# Reshaping a nanobody against an addiction module antidote protein

The target, a bacterial addiction module antidote protein: MKATKPFDEMVIQMYRDDPALAAEMLNACLKDGNTEEFLLALRHVTKAFGGMPEVARATGLHEKTLYKSLSGKGNPNLKTLIGVAGAMGMRIALVPAEKQHDHQP

The starting binder, a nanobody: QVQLVESGGGLVQAGGSLRLSCAASGRTSSLRITAWFRQAPGKEREFVAAVIFRTATRYADSVKGRFTISRDNAKNTVFLQMNSLKPEDTAVYYCAATASLRDGSDPEDYTYWGQGTQVTVSS

Numbering is sequential along each chain, with no antibody scheme. The target's mostly helical site offers hydrophobic F7, M10, V11, M14, L21 and M25 alongside acidic D17, E24, D32, E36 and E37. Every structure and outcome here is a model prediction, and experiments might show something different.

## I52->L/L101->V

The binder's I52, in CDR2, rests against target F7 and M10. Its L101, in CDR3, meets target F7, V11 and M25 and hydrogen-bonds to E37 through the backbone. Does this pair carry a predicted binding penalty?

Yes, it does, and the complex cannot be modelled reliably. Both substitutions stay hydrophobic, so shape may matter at one or both positions.

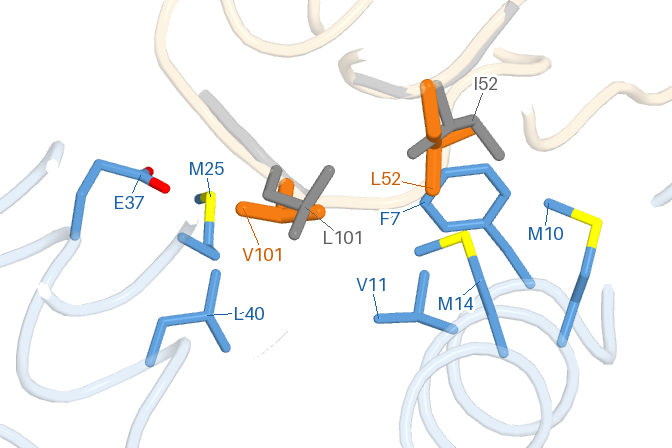
I52->L/L101->V near target F7, M10, V11 and M25, with old side chains gray, new ones orange and target residues blue. Here and below, any dashes link polar atoms that lie close in one sampled model; the discussion ignores those that don't recur across predictions.

## F53->N/S105->H

Binder F53 lies against target L21, E24 and M25, while binder S105 has no lasting contact. Should these substitutions enhance affinity or reduce it?

They are expected to reduce it, and the binder's placement becomes uncertain. Small, polar asparagine plausibly covers this patch poorly, though histidine may share responsibility.

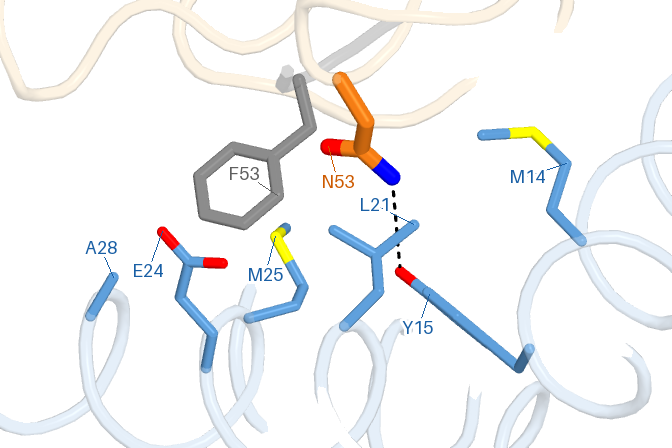
F53->N beside target L21, E24 and M25.

## R58->L/A99->F

Binder R58 leans on target F7 and M10, and binder A99 grazes target E37. Is predicted binding better after this step, or not?

Better, yes, and both substitutions carry forward. The contacts stay the same. Leucine may suit two nonpolar partners better than charged arginine does, but its effect cannot be separated from that of F99.

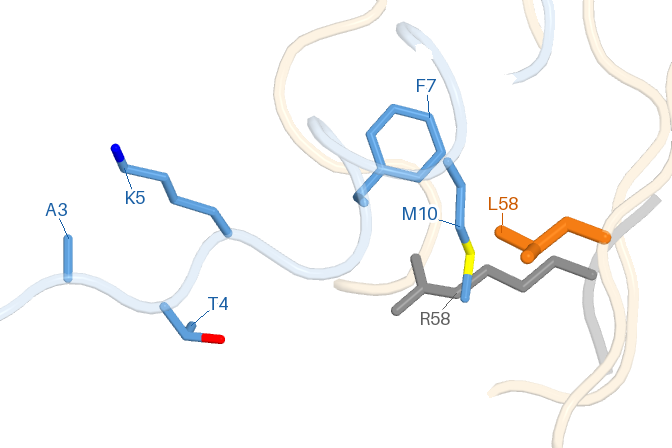
R58->L beside target F7 and M10.

## S100->R/L101->S

Binder S100 hydrogen-bonds to target E37, as does the backbone of binder L101, whose side chain meets target F7 and M25. Does predicted binding go up, go down or stay flat?

Down. R100 lies against target E37, but both hydrogen bonds vanish, and S101 only brushes its neighbours. The binder shifts: its S30 gains a hydrogen bond to target D32, while its R32 loses a salt bridge there and its L58 leaves target F7. Losing the hydrophobic anchor and the E37 bonds probably outweighs the gain.

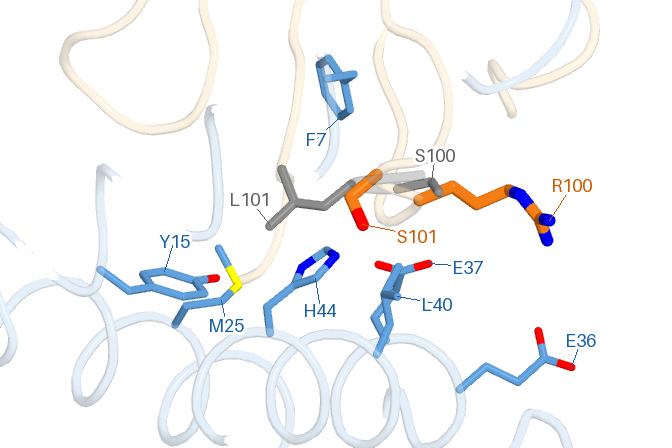
S100->R/L101->S near target F7, M25 and E37.

## R102->K/S105->E

In the best design so far, binder R102 skims target F7, D8, E36, E37 and L40, and binder S105 has no regular partner. Is this pair positive, negative or null for affinity?

Most likely null in the model, so it is not kept. Lysine preserves the charge and most of the light contacts, and glutamate finds no partner.

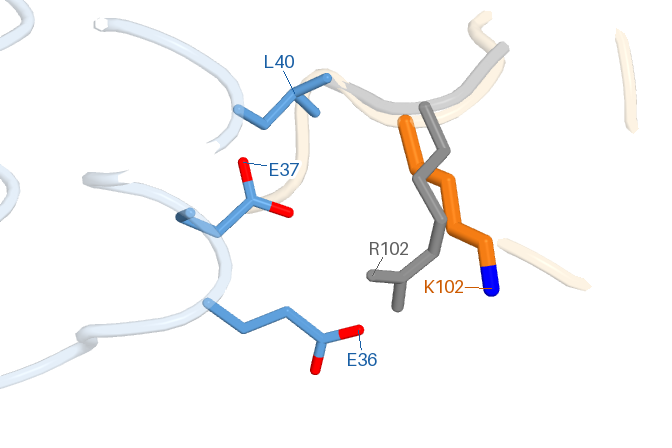
R102->K near target E36, E37 and L40.

## R54->F/L101->R

Binder R54 forms a salt bridge with target E24, and binder L101 sits against target F7 and M25. What happens to binding with both replaced?

It is predicted to deteriorate sharply, with no dependable placement. Phenylalanine cannot form the salt bridge, and arginine brings charge into a hydrophobic patch. Either could be costly.

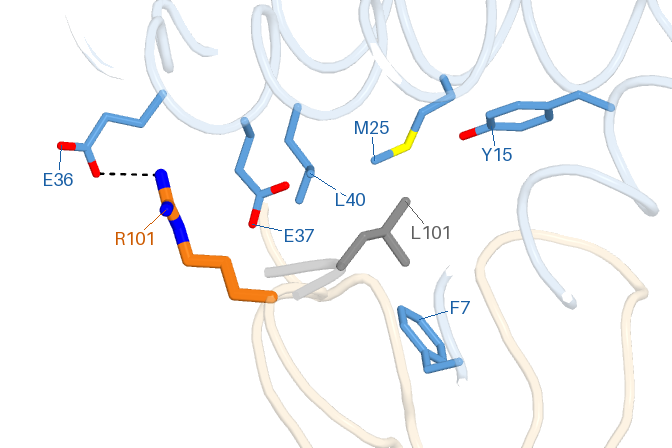
L101->R near target F7, M25 and E37.

## S29->N/L101->V

Binder S29, in CDR1, makes no persistent contact, while L101 still meets target F7, M25 and E37. Is there a predicted penalty here?

There is, and the binding geometry is unresolved. Valine has now accompanied two different substitutions with the same result, suggesting, without proving, that it is too short for this position.

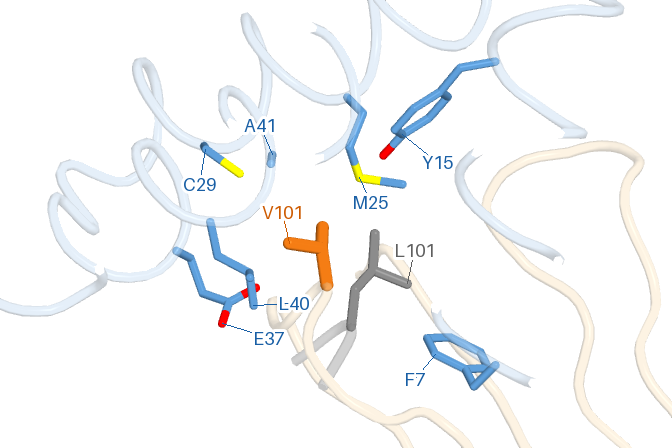
L101->V near target F7, M25 and E37.

## F99->Y/S100->I

Binder F99 is only just within reach of target E37, to which binder S100 hydrogen-bonds. Would you expect enhanced or reduced affinity?

The prediction is reduced affinity, without a trustworthy structure. Isoleucine lacks serine's hydroxyl, so a lost hydrogen bond is a reasonable suspect, although tyrosine's part is unknown.

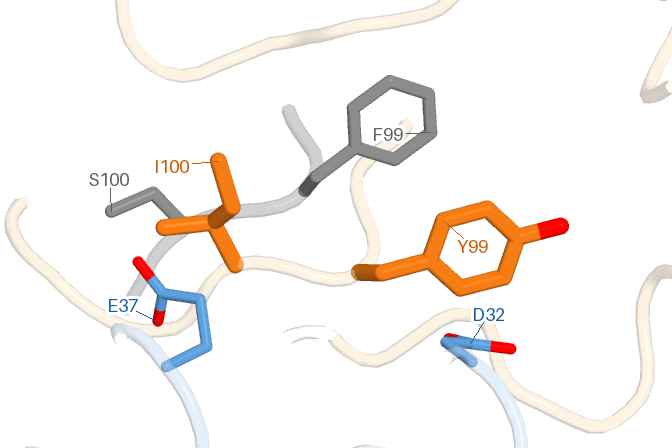
F99->Y/S100->I near target D32 and E37.

## L58->F

Binder L58 contacts target F7 and M10. Is binding better with a ring here, or not?

It is predicted to be better, and F58 is kept. The ring meets target P6 and F7, while the M10 contact and binder R32's salt bridge to target D32 drop away. This lone substitution earns the credit, probably because a broad nonpolar face fits well against proline and phenylalanine.

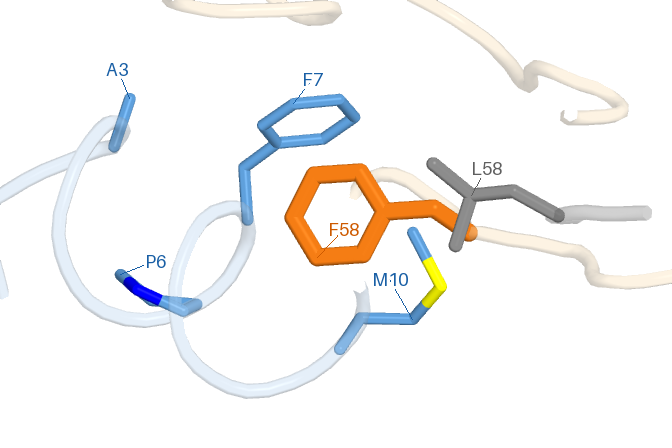
L58->F beside target P6, F7 and M10.

## F58->H/R102->K

Binder F58 covers target P6 and F7, and binder R102 now forms a salt bridge with target E36. Up, down or flat for predicted binding?

Down. K102 keeps the bridge, but H58 trades P6 and F7 for target M10, and binder F53 loses target M14. New polar links to target D32 and T4 do not compensate. Since K102 appeared in a neutral step earlier, the more polar ring at 58 is the likelier cause.

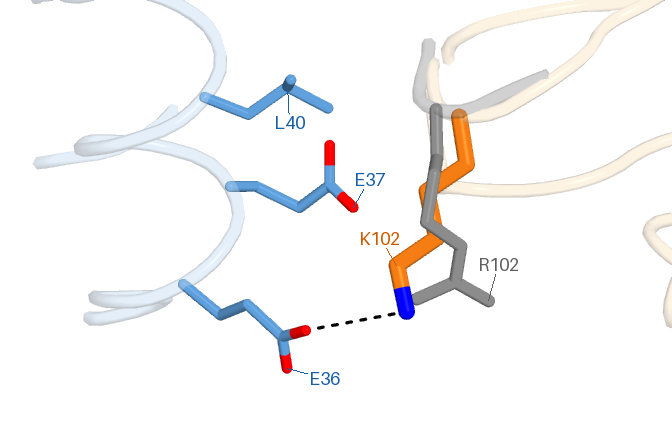
R102->K near target E36, E37 and L40.

## R32->K

Binder R32 lies along target M25. Would you rate lysine positive, negative or null for affinity?

Null, according to the model, and arginine stays. K32 keeps M25 and forms a salt bridge with target D32, which binder S30 also hydrogen-bonds, while binder F53 loses target M14. Either long, positive side chain seems adequate.

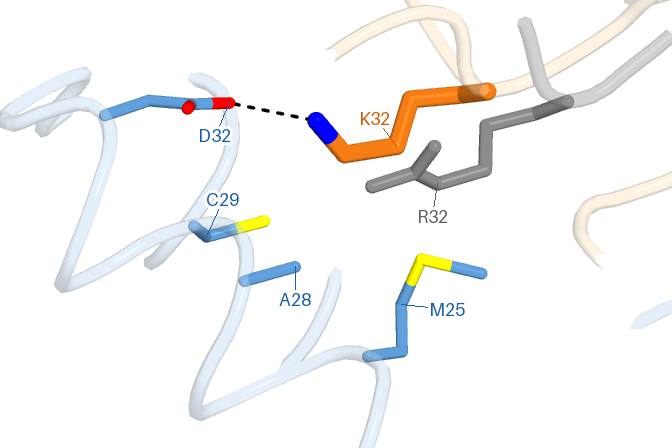
R32->K beside target M25 and D32.

## R54->F/T57->I

Binder R54 pairs with target E24, and binder T57 lightly touches target M10. What becomes of binding?

It probably deteriorates, the model says. Neither new residue holds a contact, and binder F58 loses target P6. Both steps containing F54 fare worse, consistent with the salt bridge being useful, though neither isolates it.

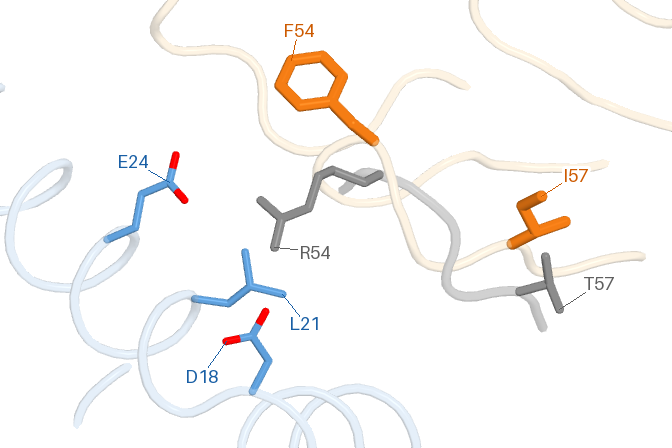
R54->F/T57->I near target D18, L21 and E24.

## A56->Y/L101->M

Binder A56 touches target M14. In the best design so far, binder L101's only firm contact is its backbone bond to target E37. Any predicted penalty from this pair?

None; it brings a bonus, and both are kept. Y56 spans target M10 and M14, while M101 retains the backbone bond and reaches target V11 and M25. Binder R32 regains its salt bridge, though F53 loses target M14. The large ring and flexible methionine may each fill hydrophobic space more fully.

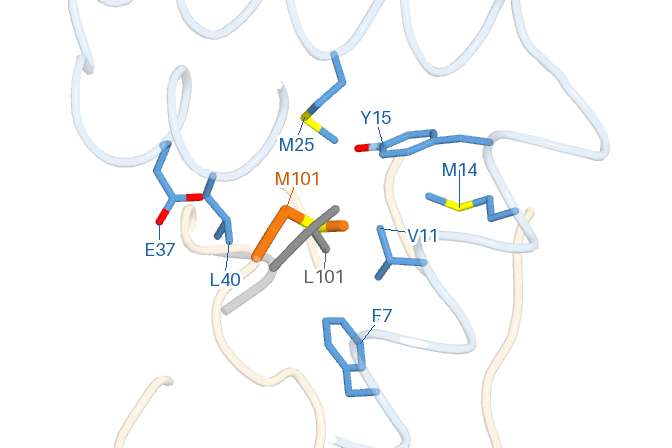
L101->M near target V11, M25 and E37.

## D103->Y/G104->W

Binder D103 and G104 both skirt target F7. Are two aromatic rings expected to enhance or reduce affinity?

They are expected to reduce it greatly. Y103 grazes target A3 and F7, and W104 presses against F7 and M10. Binder R32 and R102 gain target A28 and L40, respectively, but binder I52 loses M10 and F58 loses F7. Tryptophan may crowd out established contacts, and replacing glycine may strain the loop.

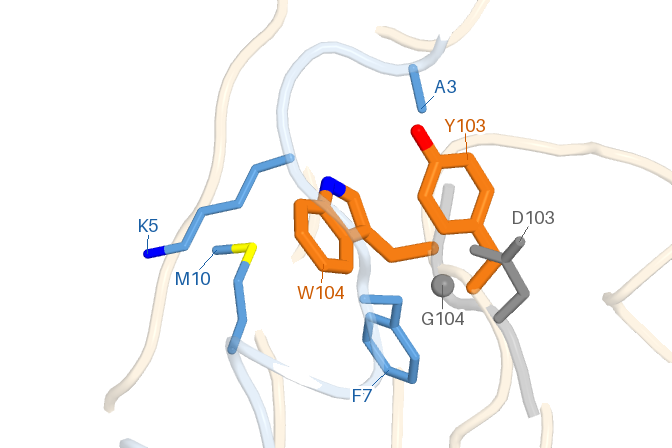
D103->Y/G104->W near target A3, K5, F7 and M10.

## T55->D/S105->T

Binder T55 has no consistent partner, and binder S105 just reaches target F7. Is predicted binding better, or not?

Better, and both carry forward. T105 settles against F7, perhaps through its extra methyl group, while D55 makes no lasting contact. Binder F53 and R54 gain target A28 and L21, respectively, and binder R102 loses its bridge to target E36. The contacts leave aspartate's role unexplained.

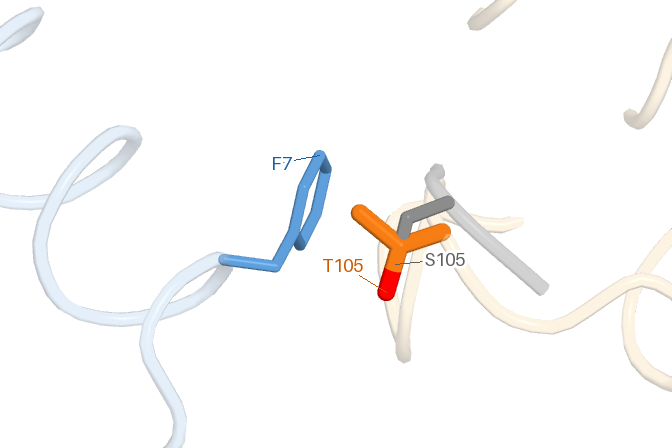
S105->T beside target F7.

## F53->P

Binder F53 now covers target L21, E24, M25 and A28. Does proline send predicted binding up or down, or leave it flat?

Down. P53 keeps only L21 and M25, and a new salt bridge from binder R54 to target D18 does not make up the difference. As with asparagine, the smaller side chain probably covers too little of the helix.

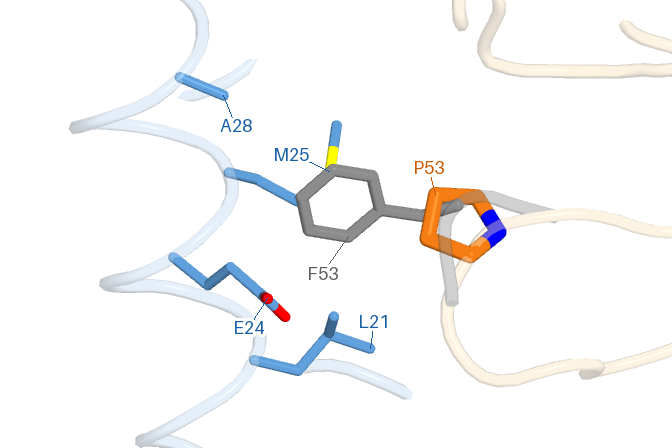
F53->P beside target L21, E24, M25 and A28.

## What the target wants

The best design overall carries T55->D/A56->Y/R58->F/A99->F/L101->M/S105->T: QVQLVESGGGLVQAGGSLRLSCAASGRTSSLRITAWFRQAPGKEREFVAAVIFRDYTFYADSVKGRFTISRDNAKNTVFLQMNSLKPEDTAVYYCAATFSMRDGTDPEDYTYWGQGTQVTVSS

It is predicted to bind far better than the starting nanobody, with moderate confidence in the modelled interface.

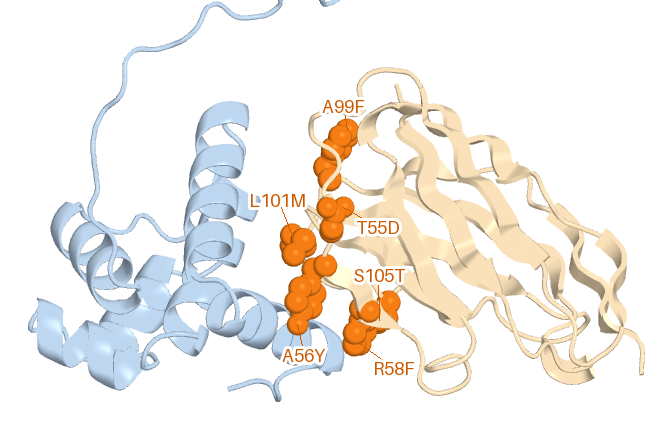
The final complex, with the target pale blue, the binder pale orange and the side chains that differ from the start as orange spheres.

The predictions favor broad hydrophobic coverage. Binder I33, I52, F58 and T105 gather around target F7, and I52, Y56 and F58 cover target M10. Binder F53 spans the helix from target L21 to A28, while M101 reaches target V11 and M25. The clearest single-substitution evidence supports phenylalanine at binder positions 53 and 58.

Around that core, the favored design offers polar partners. Binder R32 and R54 pair with target D32 and E24, and binder D103 with target K5. Binder S30 and Y56 hydrogen-bond to target D32 and D17, while S100 and the backbone of M101 hold target E37. Lysine appears acceptable at binder 32 and perhaps 102.

The predictions discourage shrinking binder 53 and, on the less certain evidence of paired substitutions, short or charged residues at 101, losing R54's charge or S100's hydroxyl, and crowding 103 and 104 with large rings.